A proline, set in a loop just ahead of a leucine, a histidine and a glycine, marked one end of the site chosen on the small subunit of bacterial assimilatory nitrite reductase [NAD(P)H]. The binder placed against this target was a 66-residue miniprotein. Nothing was measured experimentally; the structures and the effects on binding were all computational predictions.

Target sequence: MAEWKSICELDEIPRMGSRVVRSTSGNIAIFRTSGGEVFALRDQCPHKGGPLSQGLVHGNQVTCPLHGWKLRLDTGEAVAPDEGCTRRYPVRIDSGTVFLQL

Starting binder: MNRLFGMFKKILKFFRDYGMSEDDAKEQFRVLKENYPDYEDVLEKFREEVKDDEAGKKLLEIFENQ

Folding the sequences together gives this model.
Amino acid sequence: MAEWKSICELDEIPRMGSRVVRSTSGNIAIFRTSGGEVFALRDQCPHKGGPLSQGLVHGNQVTCPLHGWKLRLDTGEAVAPDEGCTRRYPVRIDSGTVFLQL
Amino acid sequence: MNRLFGMFKKILKFFRDYGMSEDDAKEQFRVLKENYPDYEDVLEKFREEVKDDEAGKKLLEIFENQ
């Protein structure tokens, strides 16, 4: 069963940036938007596996550093005309602490 | 390394590599200005860093045209 795990403090994730979490199934990128919302995606672009955590966050999207694919942070889906998706992980924030459901 | 300086360099990299709308560029700078107390000091260092970089100069011009 998937469990909620305490990951870090919200303030450790820079706005318009991310923090990497290692898991047994690969790296997870936790992004924080300009508005302060937090999203978690598999740290692997669906195109050629680029590290999304090193991408540029803008609006509710992240641009992969390898070939400039844009993915939606809220769904993990590539923005048209590109196709594909990466896994999205549920996120919960409780008293300033960020939790992931792995 | 200074986190803010690194973020300026990342913005420049993406601007150079993939382009960036004026609105997206302004949002990036606005968010940094609002969240980093040393914004102006680091921006001056960044401006000097890119003084001979045409993409960097264009990016800064977008910010300054607010």
């Amino acid at each position: 069963m998937a469990e909620w795990k305490s990951i870090c403090e919200l303030d450790e994730i820079p706005r318009m940036g991310s923090r990497v979490v290692r898991s047994t199934s690969g790296n997870i990128a936790i992004f924080r938007t300009s508005g302060g919302e937090v999203f978690a995606l598999r740290d692997q672009c669906p195109h050629k596996g680029g590290p999304l955590s090193q991408g540029l966050v803008h609006g509710n999207q992240v641009t992969c550093p390898l070939h400039g694919w844009k993915l939606r942070l809220d769904t993990g889906e590539a923005v048209a005309p590109d196709e594909g998706c990466t896994r999205r992980y549920p996120v919960r924030i409780d008293s300033g602490t960020v939790f992931l459901q792995l | 390394m200074n986190r803010l300086f690194g973020m300026f360099k990342k913005i420049l990299k993406f601007f150079r590599d993939y382009g960036m709308s004026e609105d997206d560029a302004k949002e990036q700078f606005r968010v940094l200005k609002e969240n980093y107390p040393d914004y102006e000091d680091v921006l001056e260092k960044f401006r000097e860093e890119v003084k001979d970089d045409e993409a960097g100069k264009k990016l800064l011009e977008i910010f300054e045209n607010q």

In the starting model, the binder's first helix laid Lys10 against target Leu56, Phe14 across target Gly55, Leu56, Thr63, Cys64 and Pro65, and Tyr18 along the target loop from Pro65 to Gly68. From the second helix, Glu27 hydrogen-bonded to target Ser34, Gln28 reached target Leu56 and Val57, and Val31 rested on target Met16 and Ser34. Each candidate was made by changing the best binder so far, called the baseline, and was then compared with it.

The first candidate combined Lys13Phe and Arg30Gln and was predicted to bind less tightly than the baseline. Lys13, on the first helix, had only grazed target Pro65, and Arg30, on the second, had only grazed target Ser34. The candidate could not be placed on the target with confidence. Such marginal contacts did not explain the loss, and neither change could be blamed alone.

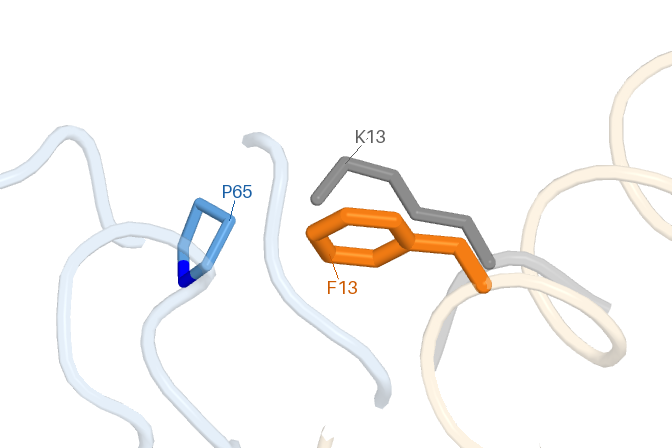
Lys13Phe beside target Pro65, with the old side chain gray, the new one orange and the target blue. Each close-up shows one of several predicted models, with close polar atoms joined by dashes; only those that persist from model to model count as bonds in the text.

Tyr18Phe came next and was rated as probably tighter than the baseline. Tyr18 had hydrogen-bonded to the backbone of target Pro65, Leu66 and Gly68. Phenylalanine gave up those bonds, kept the packing against target Pro65, His67 and Gly68, and added packing against Leu66. A hydroxyl must shed water to enter an interface, and its bonds here may not have repaid that cost. The change was carried forward.

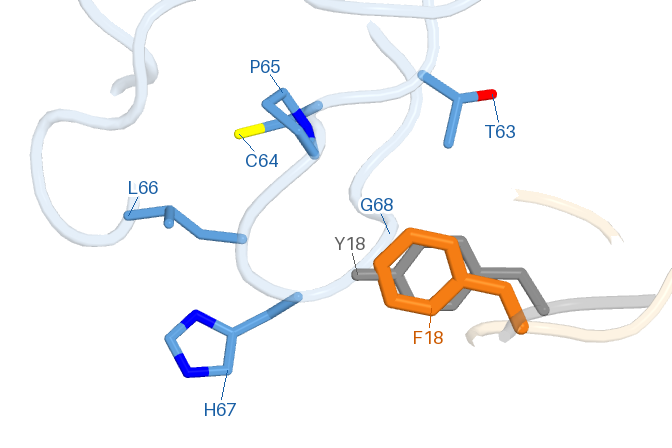
Tyr18Phe against the target segment from Thr63 to Gly68.

For Phe18Leu, the computed verdict was reduced binding. The ring had covered the target loop from Pro65 to Gly68, whereas the leucine candidate had no reliable binding geometry. Leucine is also hydrophobic, but it is smaller and branched, which suggested that this loop suited a broad, flat face. Phe18 stayed.

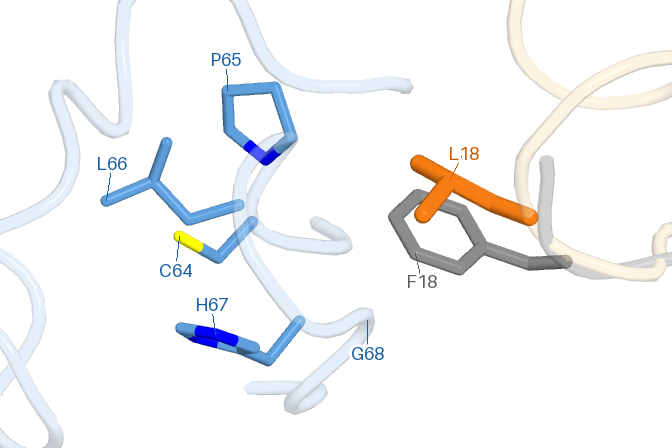
Phe18Leu beside target Cys64, Pro65, Leu66, His67 and Gly68.

The binder was then changed by Lys10Leu and Tyr36Phe, and a large impairment of binding was predicted. Lys10 had leaned on target Leu56 and donated a hydrogen bond to the backbone of target Gly55, while Tyr36, in a loop, had merely brushed target Pro14 and Arg15. No dependable complex emerged. Leucine cannot replace the lysine's hydrogen bond, a plausible cause, although the two changes were not separated.

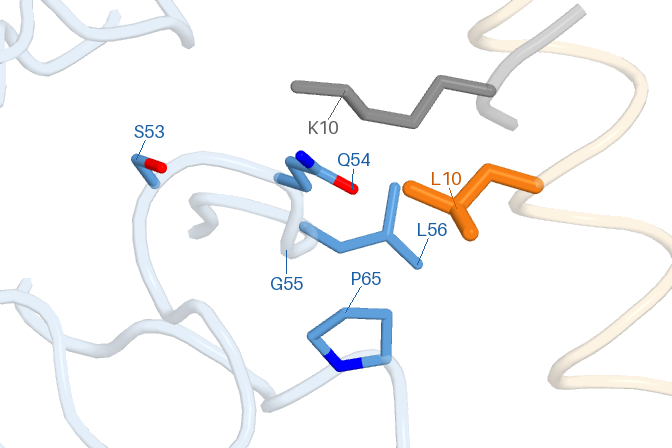
Lys10Leu near target Ser53, Gln54, Gly55, Leu56 and Pro65.

Met7Arg, on the first helix, seemed to enhance the modelled affinity. Methionine had rested against target Met16; arginine instead hydrogen-bonded to the backbone of target Arg15. Elsewhere, binder Glu27 gained contacts, including with target Met16 and Gly59, while binder Arg3, Phe14 and Phe18 gave up some packing. Arginine's long reach and its donor groups suit an exposed carbonyl, which may explain the gain. This candidate became the baseline.

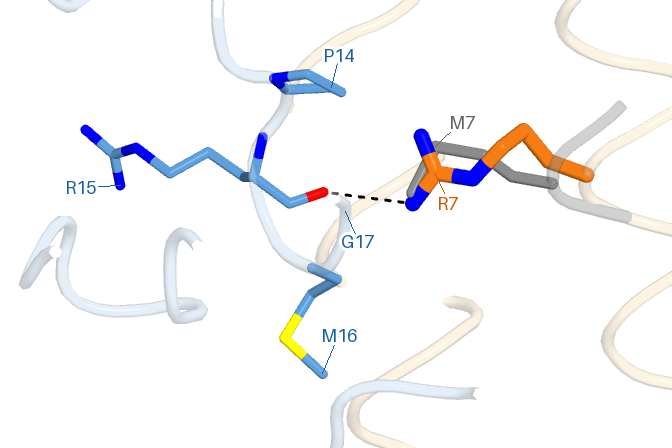
Met7Arg beside target Pro14, Arg15, Met16 and Gly17.

Following Lys57Arg, the binder was expected to hold the target about as tightly as before. Neither side chain, on the fourth helix, made a lasting contact with the target, so exchanging one positive residue for another presumably left the interface alone. The change was not kept.

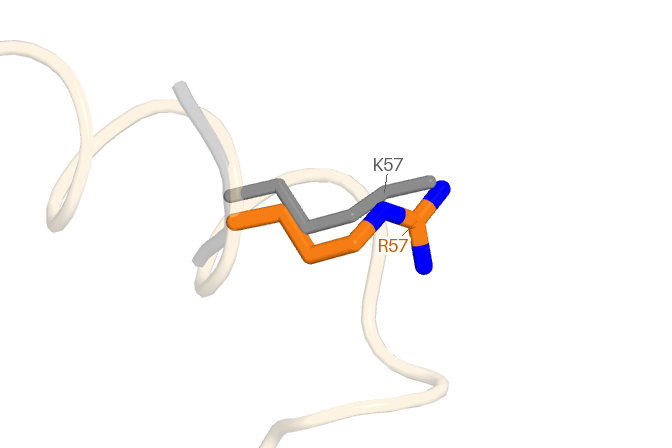
Lys57Arg, with no target residue near enough to be drawn.

Phe14Val was flagged in the predictions as probably much looser than the baseline. The ring had spanned target Gly55, Leu56, Thr63 and Pro65, of which valine reached only Leu56. Binder Lys10 also lost its hold on target Gly55 and Leu56, and binder Glu27 its bond to target Gly59. The large side chain thus appeared both to cover this patch and to steady the contacts around it.

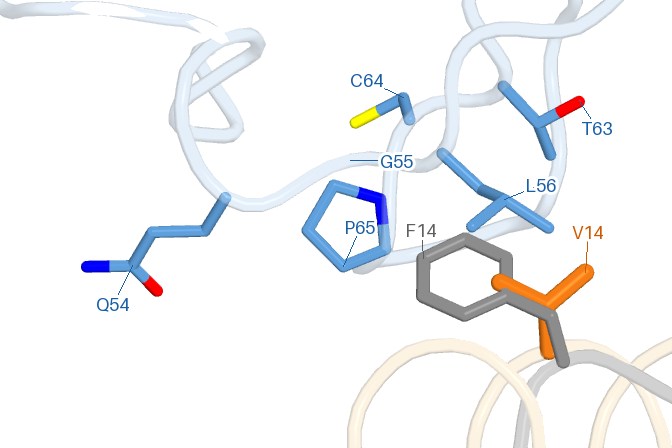
Phe14Val among target Gly55, Leu56, Thr63 and Pro65.

The predicted verdict on Val31Tyr was essentially unchanged binding. Valine had touched target Arg15, Met16 and Ser34; tyrosine kept the first two, and binder Arg7 lost its bond to the backbone of target Arg15. There was apparently room for a ring but no net benefit from one, and Val31 remained.

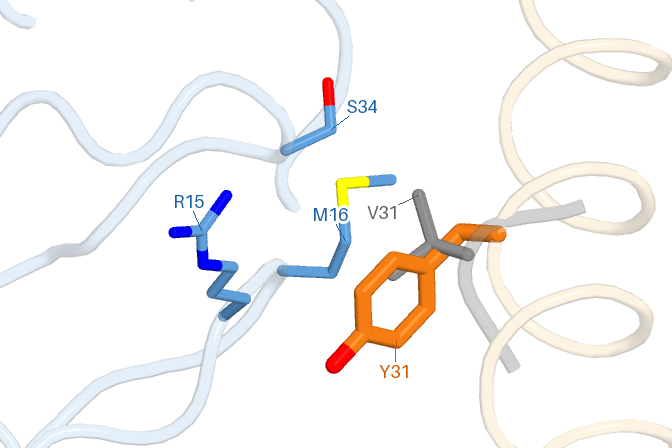
Val31Tyr facing target Arg15, Met16 and Ser34.

Phe18Leu was tried again, now with Arg7 present, and what followed was a severe impairment of predicted binding. Without the ring that had lain on target Pro65, His67 and Gly68, the binder again could not be positioned reliably. The arginine farther along the helix evidently did not compensate.

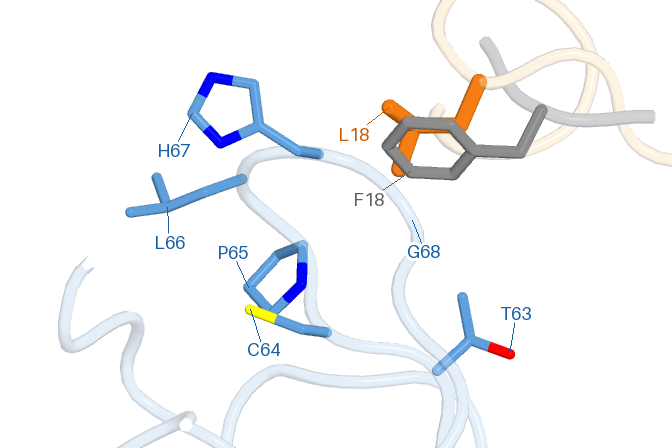
Phe18Leu alongside target residues Thr63 through Gly68.

Pairing Phe14Tyr with Phe18Leu seemed to diminish the computed affinity greatly. The two phenylalanines had shared target Pro65, with Phe14 extending toward target Leu56 and Phe18 toward target Gly68, and their replacement left no trustworthy model of the complex. Because Phe18Leu alone had already been very costly, the candidate said little about tyrosine at position 14.

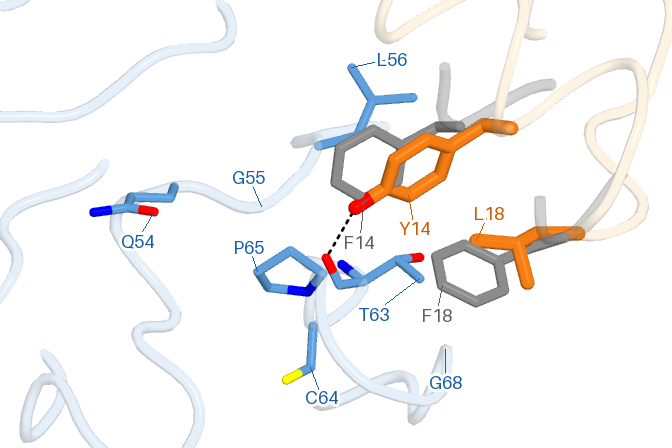
Phe14Tyr and Phe18Leu with target Gly55, Leu56, Thr63, Pro65 and Gly68.

With Phe18Asn and Asp24Thr, the binder was predicted to bind far less tightly. Phe18 had covered the target's proline loop, and Asp24, on the second helix, had both packed against and hydrogen-bonded to target His58. The new side chains could not be assigned contacts because the binding mode was uncertain. A small polar amide is a poor substitute for a ring, but either change could have contributed.

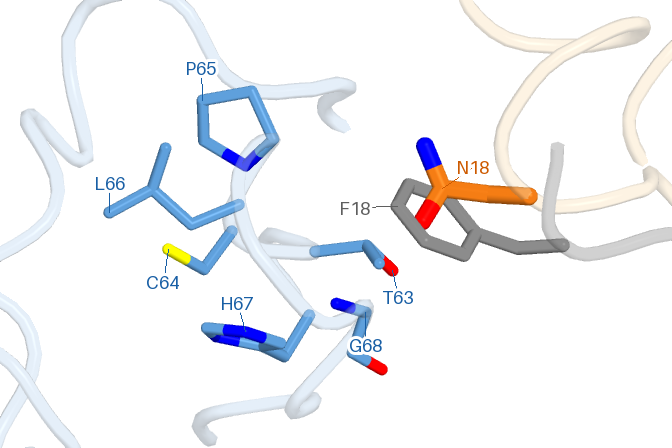
Phe18Asn next to the target stretch from Thr63 to Gly68.

Gln28Val was modelled as probably far looser than the baseline. Glutamine had lain against target Leu56 and hydrogen-bonded to the backbone of target Val57. Valine did neither and touched target Met16 instead, while binder Lys10 slipped off target Leu56 and binder Val31 off target Arg15. Valine may have been too short to maintain the packing against the target strand.

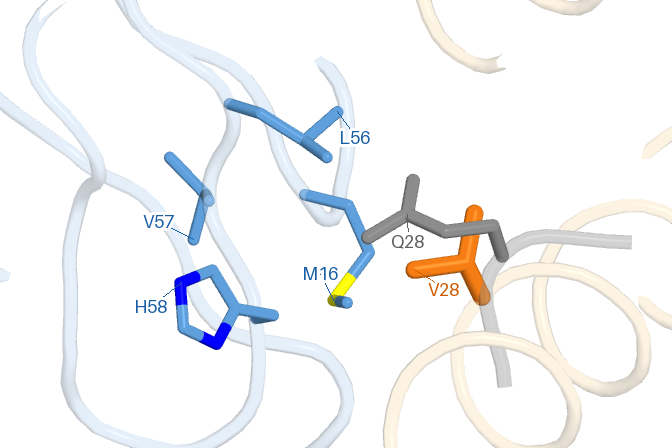
Gln28Val near target Met16, Leu56, Val57 and His58.

For Asp24Ser, the computed verdict was sharply reduced binding. Aspartate had engaged target His58, and the serine candidate found no convincing placement. Serine can form hydrogen bonds, but it is shorter and uncharged, so the histidine probably needed the reach or charge of the carboxylate. This single change showed that position 24 mattered to the predictions in its own right.

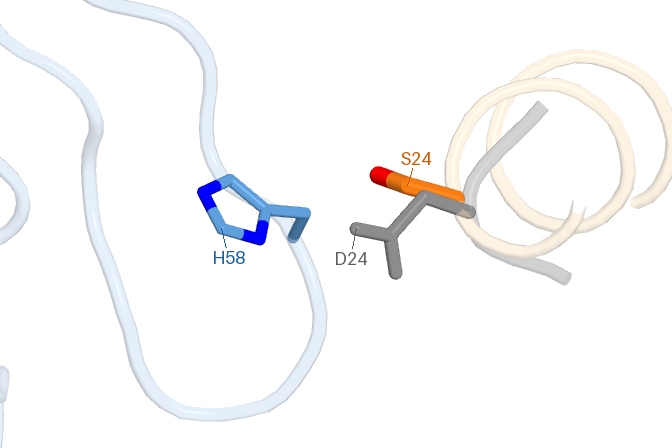
Asp24Ser beside target His58, with the candidate superimposed on the earlier design's pose.

The binder was next changed by Met20Ile and Asn35Asp, and enhanced binding was predicted. Met20, in a loop, had only skimmed target Leu56, whereas isoleucine packed against it. On the second helix, Asn35 had hardly met target Arg15, whereas aspartate formed a salt bridge with it, as did binder Glu34. Together these gains apparently outweighed the approach of binder Arg30 to the same positive residue and the loss of packing between binder Lys10 and target Leu56. Both changes entered the baseline, their separate shares unknown.

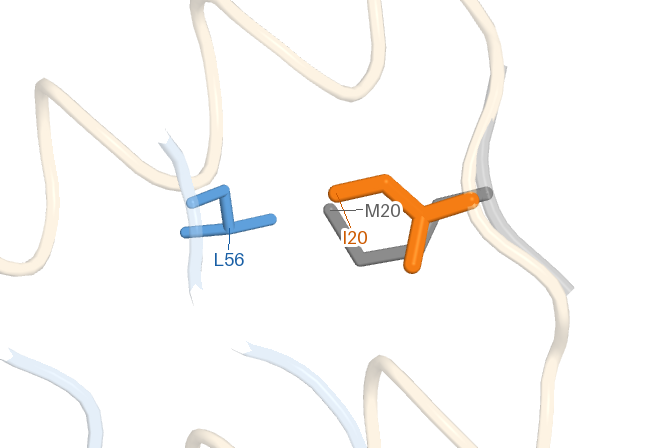
Met20Ile next to target Leu56.

On this baseline, Phe14Val seemed to diminish the modelled affinity greatly. Valine again retained only target Leu56 from the patch under the ring. Hydrogen bonds from binder Lys10, Asp24 and Glu27 to target Gly55, His58 and Gly59, respectively, disappeared as well, suggesting that the ring helped to seat both helices.

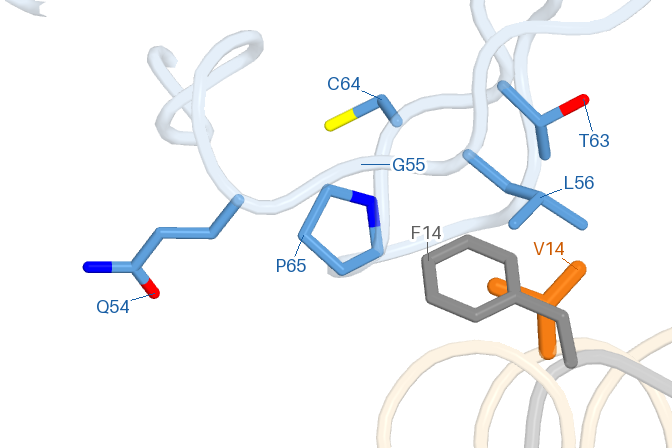
Phe14Val with target Gln54 to Leu56 and Thr63 to Pro65.

Following Lys13Met and Val31Leu, the binder was expected to bind much less tightly. Position 13 lost its faint contact with target Pro65, and Leu31 kept target Met16 and Ser34 but lost Arg15. Binder Gln28 gained packing on target Met16, and binder Arg30 moved away from target Arg15. These modest shifts did not explain so large a loss, particularly as the bulkier tyrosine had been tolerated at position 31.

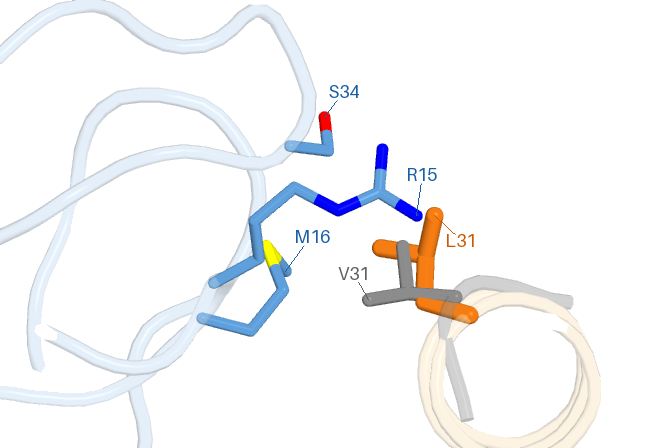
Val31Leu facing target Arg15, Met16 and Ser34.

A candidate with Gly6Lys and Gln28Ile was computed to be probably tighter than the baseline. Position 6, on the first helix, had no persistent target contact before or after. Ile28 gave up the bond to target Val57 but, unlike the earlier valine, stayed against target Leu56, and binder Lys10 gained a bond to the backbone of target Gln54. Reaching the leucine may therefore have mattered more than the glutamine's hydrogen bond. Lysine also favors a helix more than glycine does, so neither change could take sole credit. Both were kept.

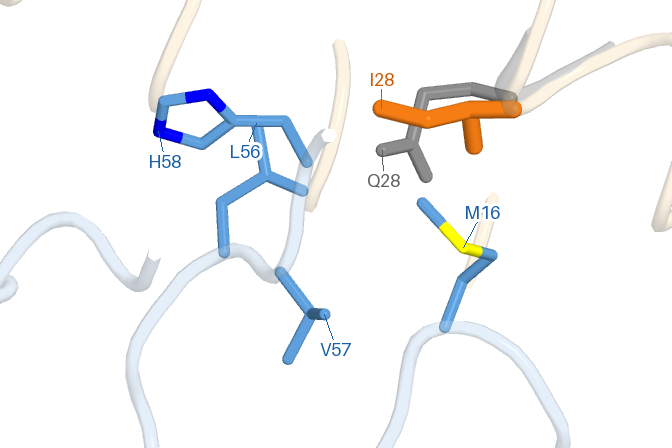
Gln28Ile near target Met16, Leu56, Val57 and His58.

When Phe14Val was applied to that design, the predicted verdict was reduced binding. Valine reached target Leu56 and Thr63 but not Gly55 or Pro65. Binder Ile11 now packed on target Leu56, binder Lys10 traded its backbone bonds for one to the side chain of target Gln54, and binder Glu27 lost target Gly59. The rearrangement apparently could not replace the ring.

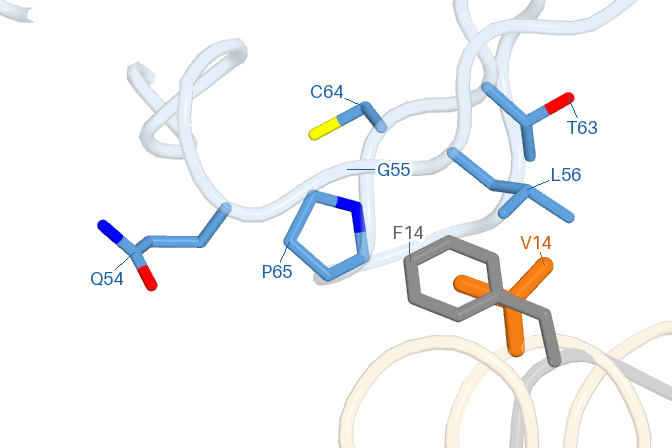
Phe14Val amid target Gln54, Gly55, Leu56, Thr63 and Pro65.

The binder was changed by Arg7Leu and Asp35Tyr, and a large impairment of binding was predicted. Arg7 had hydrogen-bonded to the backbone of target Arg15 and Met16, whereas leucine scarcely reached Met16. Tyr35 replaced the salt bridge to target Arg15 with packing and bonded to the backbone of target Ser34. Among other shifts, binder Asp24 exchanged its bond to target His58 for a salt bridge with target Lys70, and binder Ile20 left target Leu56. The new contacts probably failed to offset the lost polar ones, though the two changes could not be judged separately.

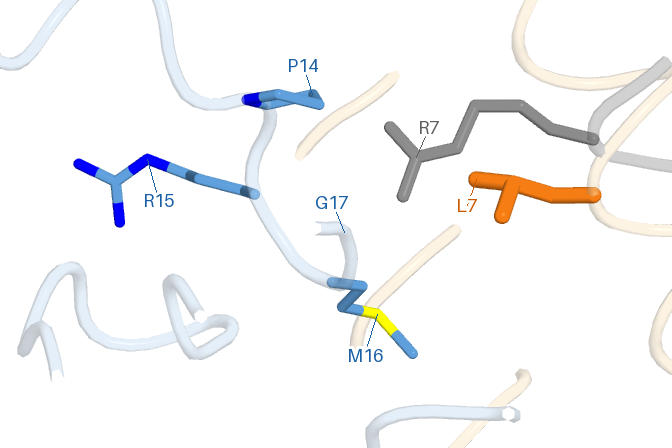
Arg7Leu beside the target segment from Pro14 to Gly17.

The best design overall thus carried Gly6Lys, Met7Arg, Tyr18Phe, Met20Ile, Gln28Ile and Asn35Asp. It was predicted to bind far better than the starting binder, and its interface was modelled with confidence.

Final binder: MNRLFKRFKKILKFFRDFGISEDDAKEIFRVLKEDYPDYEDVLEKFREEVKDDEAGKKLLEIFENQ

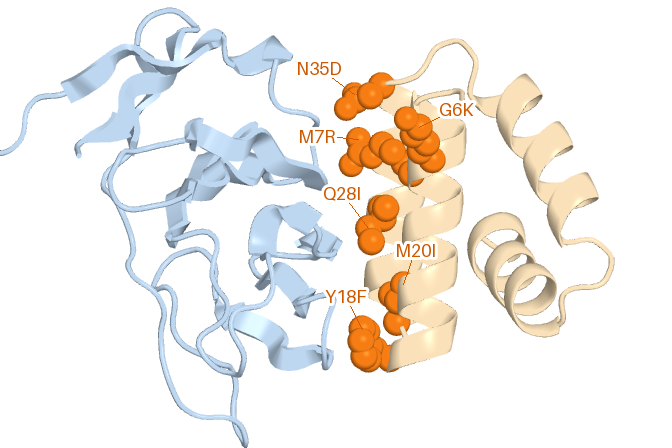
The whole final complex, with the target pale blue, the binder pale orange and the side chains that differ from the start as orange spheres.

Against this target, the predictions favored a hydrophobic center built on two binder phenylalanines, with Phe14 spanning target Gly55, Leu56, Thr63 and Pro65, and Phe18 lying on target Pro65, His67 and Gly68. Isoleucines at binder positions 20 and 28, each introduced with another change, added packing around target Leu56, and Val31 covered target Arg15, Met16 and Ser34. Around this center, the favored design used long, positive donors, Arg7 and Lys10, to reach the target backbone at Arg15 and Met16 and at Gln54 and Gly55. Its acidic residues supplied the remaining polar contacts: Asp24 with target His58, Glu27 with target Ser34 and Gly59, and Glu34 and Asp35 with target Arg15.

The predictions disfavored smaller aliphatic residues in place of either ring, serine at position 24 and valine at position 28, and they preferred the ring at position 18 without a hydroxyl. Leucine at position 7, 10 or 31 was also suspect, although each was seen only in a paired change.